User: The target is 4-vinyl reductase from Chloroflexota.

Target sequence: MTSTPRDVAESGQLAYAFPNKMGRILLLAMEEVMGQNGLMAILNLANLRHLQGRYPPNNFDLDFLFDDVSRLFTALDEMYGPRGGRSLALRIGRACFRFGIKDFGPMLGVADLAFRVVPLEMKIRIGLEVSAEVFNRFSDHRVRLGEDEEYLLWVVDRCGVCWGRETAAPSCHATVGFLQEGLYWVSGGRNFEVEEVACIAAGDETCTVQIGRQPVD

Starting nanobody, numbered sequentially: QVQLQESGGGLVQPGGSLRLSCAASGFTLRMYTIYWVRQAPEKGLEWVSTITSGDSSTYYKDSVKGRFTVSRDNAKNTLYLQMNSLKPEDAAQYYCATVGLEDGQPKSYRGQGTQVTVSS

The two are predicted to dock like this:
Amino acid sequence: MTSTPRDVAESGQLAYAFPNKMGRILLLAMEEVMGQNGLMAILNLANLRHLQGRYPPNNFDLDFLFDDVSRLFTALDEMYGPRGGRSLALRIGRACFRFGIKDFGPMLGVADLAFRVVPLEMKIRIGLEVSAEVFNRFSDHRVRLGEDEEYLLWVVDRCGVCWGRETAAPSCHATVGFLQEGLYWVSGGRNFEVEEVACIAAGDETCTVQIGRQPVD
Amino acid sequence: QVQLQESGGGLVQPGGSLRLSCAASGFTLRMYTIYWVRQAPEKGLEWVSTITSGDSSTYYKDSVKGRFTVSRDNAKNTLYLQMNSLKPEDAAQYYCATVGLEDGQPKSYRGQGTQVTVSS
């Protein structure tokens, strides 16, 4: 039985990927949350042993596959159960933002005085737009922003976090954690409601995250 | 090299109109949310208006709503701020600004500004 590493789809579908820099950030975030031994155990369970001690290089080459990312989060759920896996994925997502802000720069406040005077809701919209642009420009992850009367929406049309998974409920907890931390940073320390209400792995057409327009604190 | 350049400022009487331009080079303006801010000598920097990426939704400071209109010409990669019914309180140095990416890093961009003077 032969199988390609990933379906390169005969009719032009490509193996989707994040850049190595994002894969590196993910592994650094996992190491921070779980420790080195915890990360090594997850890499073994996910059949990614080649990454033990050899994190992806710090560049924008599209070599960190969606399948690799989703297998890591699947391994969390397998090792720690759905509640434990969710808790870890949330923390990992928040850490991804913190490591990513180093590489993607603190845009909001210290670097530009003009941005500091922008109203809070506009700050979070701009922060979300920049974050979406990073994923859209540098990865195969596809994000668009939307809104309704109550919420801002982070809508993922092609999702590397839940790629190839089938789950009973929304499963992109790392995305929720990433957005929680990003909103906290861009607002200068305010917390916002962030909830995934639709997920491709759960059978929906998109992964959709609702973000409250006003801080909860 | 990414640059923003404001122009169109000048001297106008109260009630008059001006159209500011914000020309972008080195990046595609419609991909970014762009905002106008202004600075007067006796006031701090204040936000004036925003046009979002994509759907081009527009937002305005309450004191300019109905008098100012922000728009984008994607073919010219240029943003405009149409200012009507100008008041002395609108006199300021006006800047357009955005946050974009340079070598994968978020970076803030702002032009040199253009001066609007309103005198009777």

Model: Every structure and binding effect discussed here is a computed prediction, not a measurement.

User: The first variant changes T to Y at position 33 in CDR1 and P to N at position 106 in CDR3. The threonine touches target I126 and hydrogen-bonds to E129; the proline rests against target F104, M107 and V130. Is this favourable or unfavourable for binding?

Model: Neither; it looks neutral in the prediction, so the starting design stays. The tyrosine keeps the threonine's contacts and adds target V130, while the asparagine hydrogen-bonds to the backbone of target P106. Binder Y35 and V99 lose hydrophobic contacts, which may offset the gains.

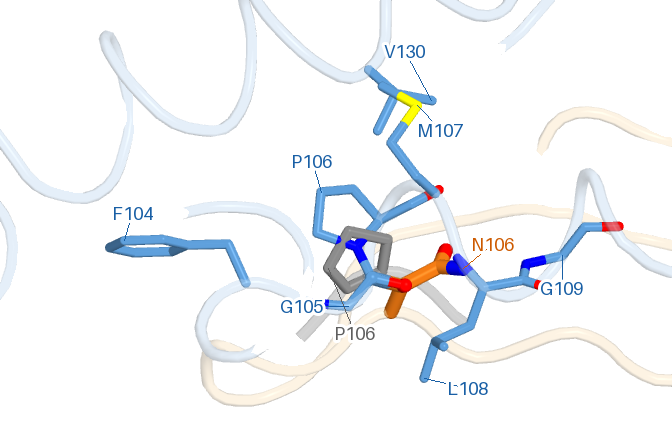
P to N at position 106 near target F104, P106 and V130, with the old side chain gray, the new one orange and target residues blue. Dashes in these pictures mark polar contacts in a single prediction; the text counts only contacts that most of the models share.

User: In CDR2, Y59 lies against target M122 and hydrogen-bonds to R125. Does Y to L at position 59 make the binder weaker?

Model: Yes, it is predicted to be weaker. No reliable pose emerges, but leucine lacks tyrosine's broad ring and may cover the methionine less well.

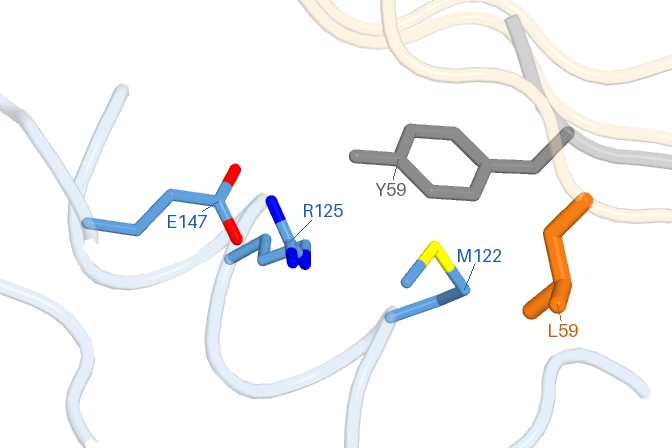
Y to L at position 59, with target M122 and R125.

User: In CDR1, Y35 touches target A114, F115, V118 and I126. After Y to A at position 35, how well does the nanobody bind?

Model: Less well than before, the prediction suggests. Its placement is uncertain, but a methyl group probably cannot fill the ring's space against this hydrophobic patch.

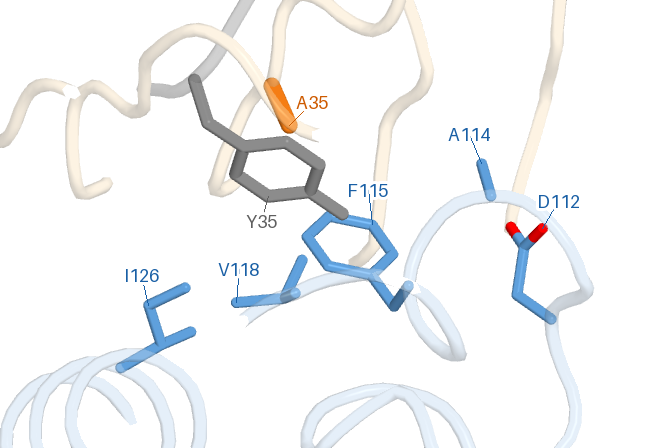
Y to A at position 35, with target A114, F115, V118 and I126.

User: Take Y to A at position 59 with L to D at position 101. The tyrosine meets target M122 and R125; the CDR3 leucine meets target E133, V134 and R137. Where does this land relative to the best design so far?

Model: Far below it in predicted binding, with no dependable pose. Losing the ring and placing a negative charge near target E133 could both hurt, though their effects cannot be separated.

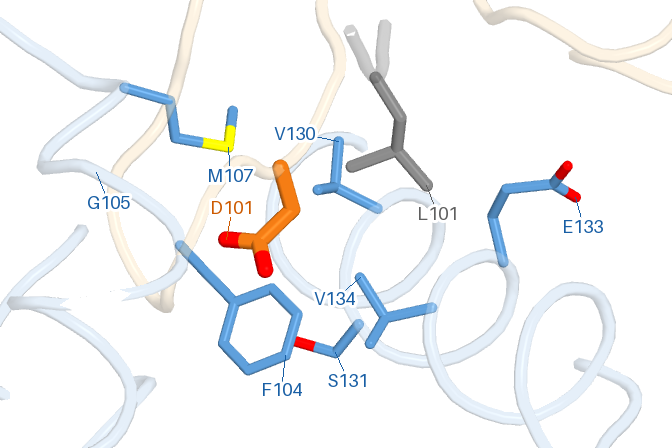
L to D at position 101, with the variant laid onto the earlier design's pose, near target V130, E133 and V134.

User: Binder Y35 covers the patch around target F115, while G104 in CDR3 grazes target F60, F104 and F138. After Y to R at position 35 and G to P at position 104, does the nanobody bind more or less avidly?

Model: Far less avidly, by the prediction. The new contacts are unresolved. Arginine may bury a charge among hydrophobic residues, and proline may strain the loop.

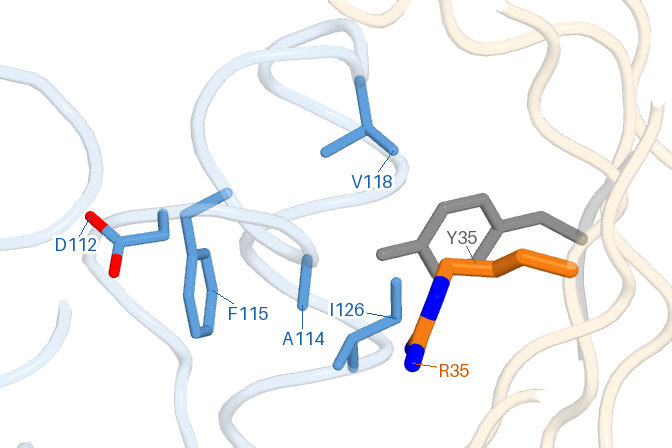
Y to R at position 35, with target A114, F115, V118 and I126.

User: In CDR3, Q105 touches target F104 and hydrogen-bonds to the target backbone at D103 and F104. Q to E at position 105: keep or toss?

Model: Keep; predicted binding improves, making this the best design so far. The glutamate loses those hydrogen bonds and only brushes target F104, so the contacts do not explain the gain.

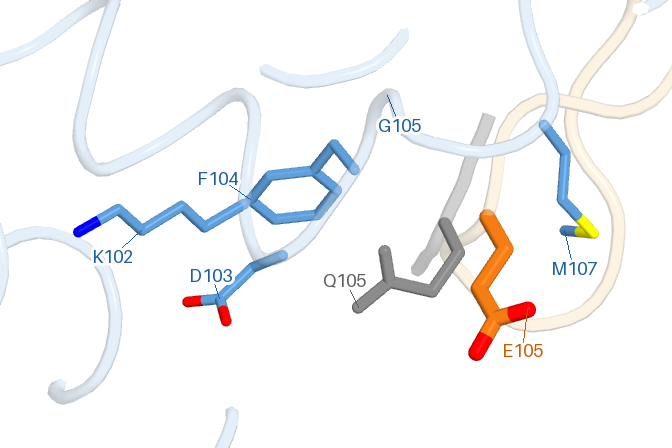
Q to E at position 105, with target K102, D103 and F104.

User: In that design, Y32 in CDR1 hydrogen-bonds to target E133, and binder E105 skims target F104. Is Y to R at position 32 with E to Q at position 105 favourable or unfavourable?

Model: Favourable, as computed, and both carry forward. The glutamine settles against target F104, and the arginine forms a salt bridge with target E133, which plausibly outweighs repulsion from nearby target R137. With glutamine restored, the arginine is the only difference from the start, so it accounts for the gain over that design.

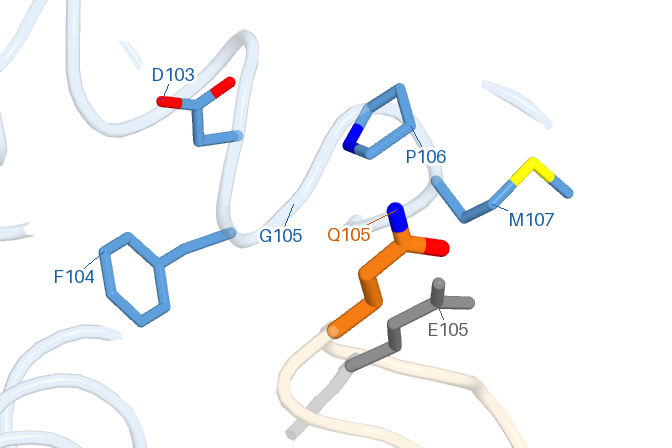
E to Q at position 105, with target D103, F104 and G105.

User: Binder P106 now touches target F104, G105, L108 and V130. Does P to I at position 106 weaken binding?

Model: No, predicted binding is stronger, and this becomes the best design so far. Isoleucine keeps those contacts, reaches target V134 and makes a backbone-to-backbone hydrogen bond with target F104. Its hydrophobic bulk and its backbone NH, which proline lacks, probably both help.

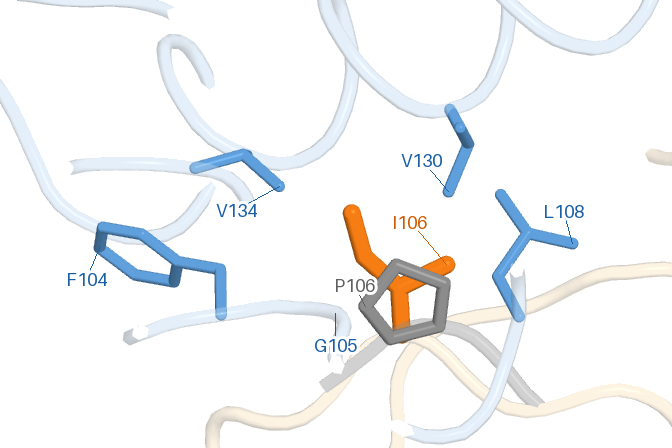
P to I at position 106, with target F104, L108, V130 and V134.

User: Binder Y35 still covers target A114, F115, V118 and I126, and T50 in CDR2 touches target M122. After Y to G at position 35 and T to G at position 50, how well does it bind?

Model: Probably less well, going by the prediction. Binder G35 has no lasting contact and G50 hardly reaches target M122. Binder Y59 picks up target E121, but that seems too little to replace the lost packing.

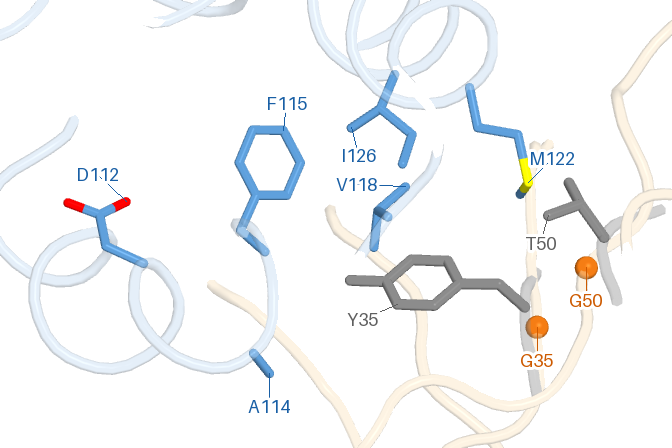
Y to G at position 35 and T to G at position 50, with target F115, V118, M122 and I126.

User: Binder Q105 contacts target D103 and P106, while binder I106 nestles among target F104, L108, V130 and V134. Where does Q to S at position 105 with I to R at position 106 land?

Model: Far below the best design so far in modelled binding. The serine only grazes target G105, and the arginine lies against target P106, M107 and V130 without the backbone bond to F104. A charge likely suits this hydrophobic site poorly, though the serine may share the blame.

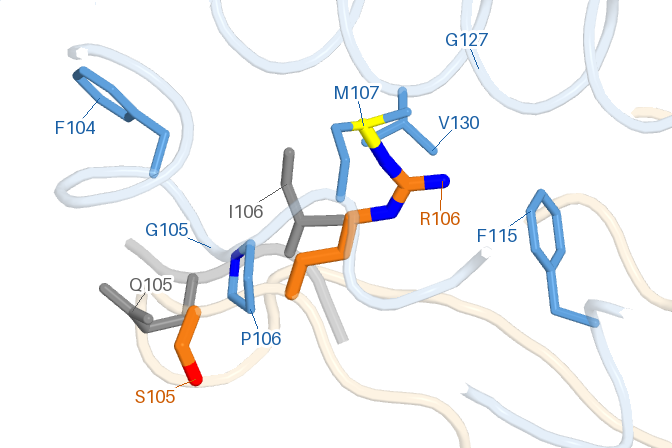
I to R at position 106 and Q to S at position 105, with target F104, P106, M107 and V130.

User: Binder G104 has only glancing contact with target F60, D103, F104 and F138. After G to E at position 104, is binding more or less avid?

Model: Apparently neither; predicted binding is about unchanged, so glycine stays. The glutamate reaches target F60, which suggests there is room here but little to gain from that contact.

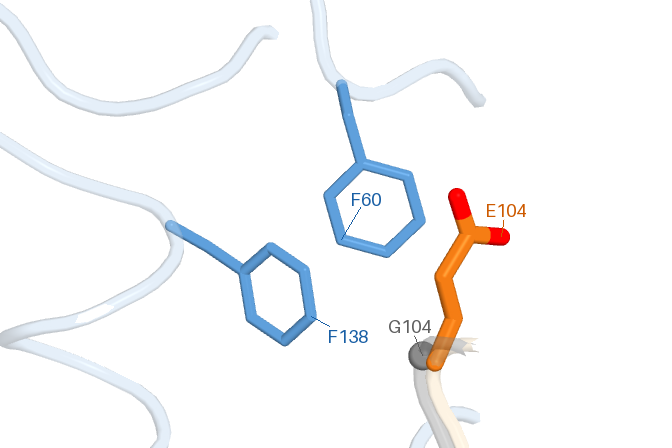
G to E at position 104, with target F60 and F138.

User: Binder Y59 still touches target M122 and hydrogen-bonds to R125. Y to W at position 59: keep or toss?

Model: Either; computed binding is similar, and tyrosine stays. Tryptophan holds target M122 without the hydrogen bond, while binder I106 loses target G105 and L108. Since leucine fares worse, an aromatic ring may matter more here than that bond.

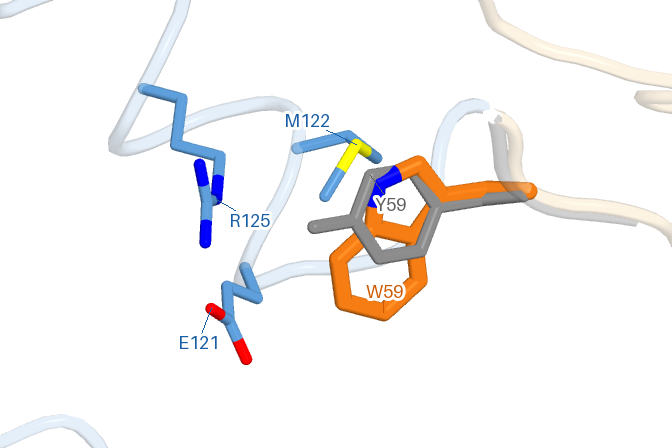
Y to W at position 59, with target E121, M122 and R125.

User: In CDR3, E102 makes no sustained target contact, and G104 skims the surface around target F60. Is E to F at position 102 with G to D at position 104 favourable or unfavourable?

Model: Favourable in the prediction, and both carry forward. The aspartate meets target F60, the phenylalanine finds no steady partner, and the backbone of binder D103 gains a hydrogen bond to target R137. Binder V99 and I106 lose some packing. The loop may sit better overall, but neither mutation can be credited alone.

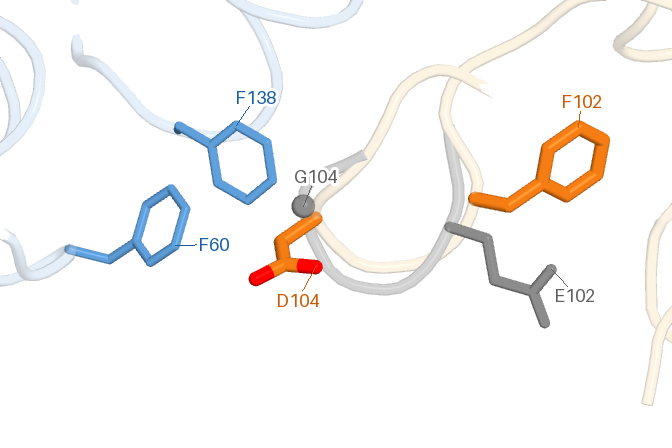
G to D at position 104 and E to F at position 102, with target F60 and F138.

User: Binder Y59 now rests on target M122, and binder I106 on target F104, L108 and V130. Does Y to K at position 59 with I to K at position 106 make the binder weaker?

Model: Yes, it is predicted to be far weaker. Binder K59 keeps target M122 and forms a salt bridge with E121, but binder K106 scarcely reaches target P106, and the loop's new links to target F60 and R137 disappear. Losing the isoleucine's packing and the aromatic ring probably outweighs the salt bridge.

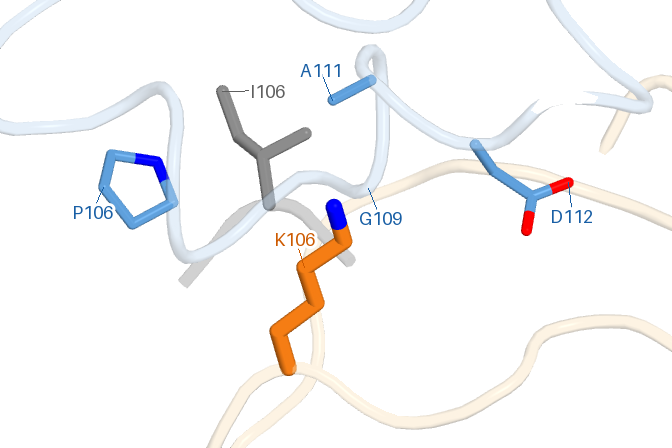
I to K at position 106, with the old binder laid onto the new pose, near target P106, G109 and D112.

User: In CDR3, S108 touches and hydrogen-bonds to target D112. After S to A at position 108, how well does the nanobody bind?

Model: It is expected to bind about as well as before, so serine stays. Alanine keeps the contact without the hydrogen bond, suggesting that the bond adds little.

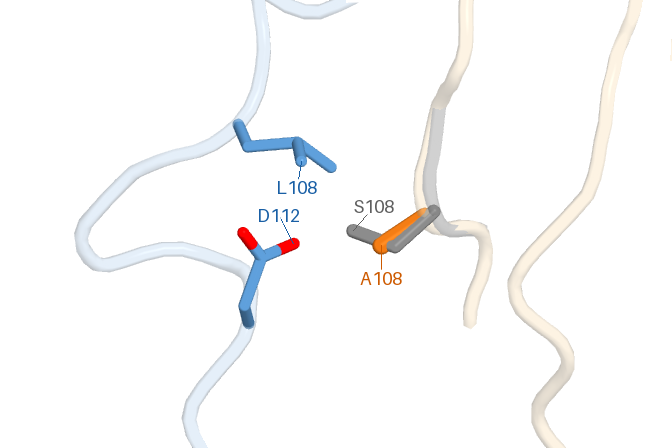
S to A at position 108, with target L108 and D112.

User: In CDR3, K107 only brushes target L108. Where does K to R at position 107 land relative to the best design so far?

Model: On par in predicted binding, so lysine stays. Arginine touches target L108 just as lightly, and exchanging positive side chains at so marginal a contact probably changes little.

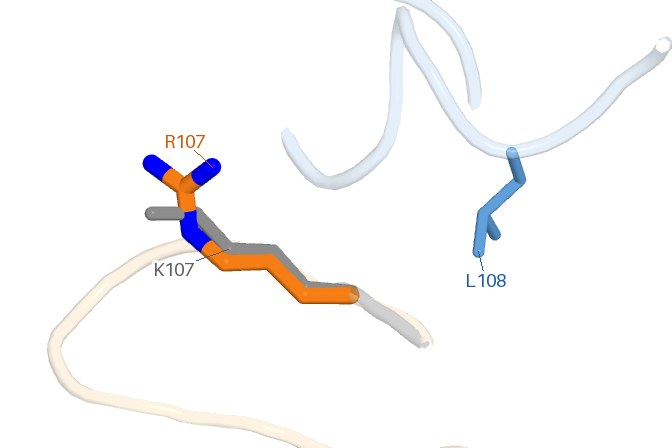
K to R at position 107, with target L108.

User: Which design ranks best overall?

Model: The one combining Y to R at position 32, E to F at position 102, G to D at position 104 and P to I at position 106. Its predicted binding is far better than the start's, and its interface is modelled with confidence.

Its sequence: QVQLQESGGGLVQPGGSLRLSCAASGFTLRMRTIYWVRQAPEKGLEWVSTITSGDSSTYYKDSVKGRFTVSRDNAKNTLYLQMNSLKPEDAAQYYCATVGLFDDQIKSYRGQGTQVTVSS

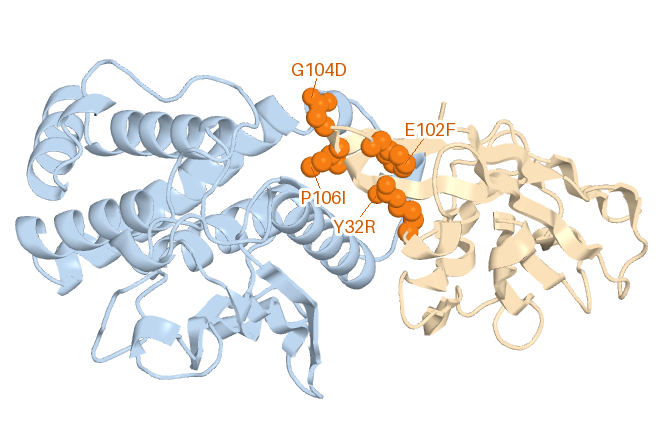
The whole final complex, with the target pale blue, the binder pale orange and side chains that differ from the start as orange spheres.

User: What does this target want from a binder?

Model: The predictions favour hydrophobic coverage of its helices. On the binder, that means tyrosine at 35 against target A114, F115, V118 and I126, an aromatic ring at 59 over target M122, and isoleucine at 106 against target F104, L108 and V130. Binder L101 and framework residues V37, L45 and W47 extend the packing, though none is varied alone.

They also favour arginine at binder position 32, paired with target E133, and the binder's F102 and D104 together. Binder positions 107 and 108 tolerate conservative changes. They argue against shrinking 35 or 59, and against charges at 35, 59, 101 or 106, although the evidence on those charges comes only from paired mutations.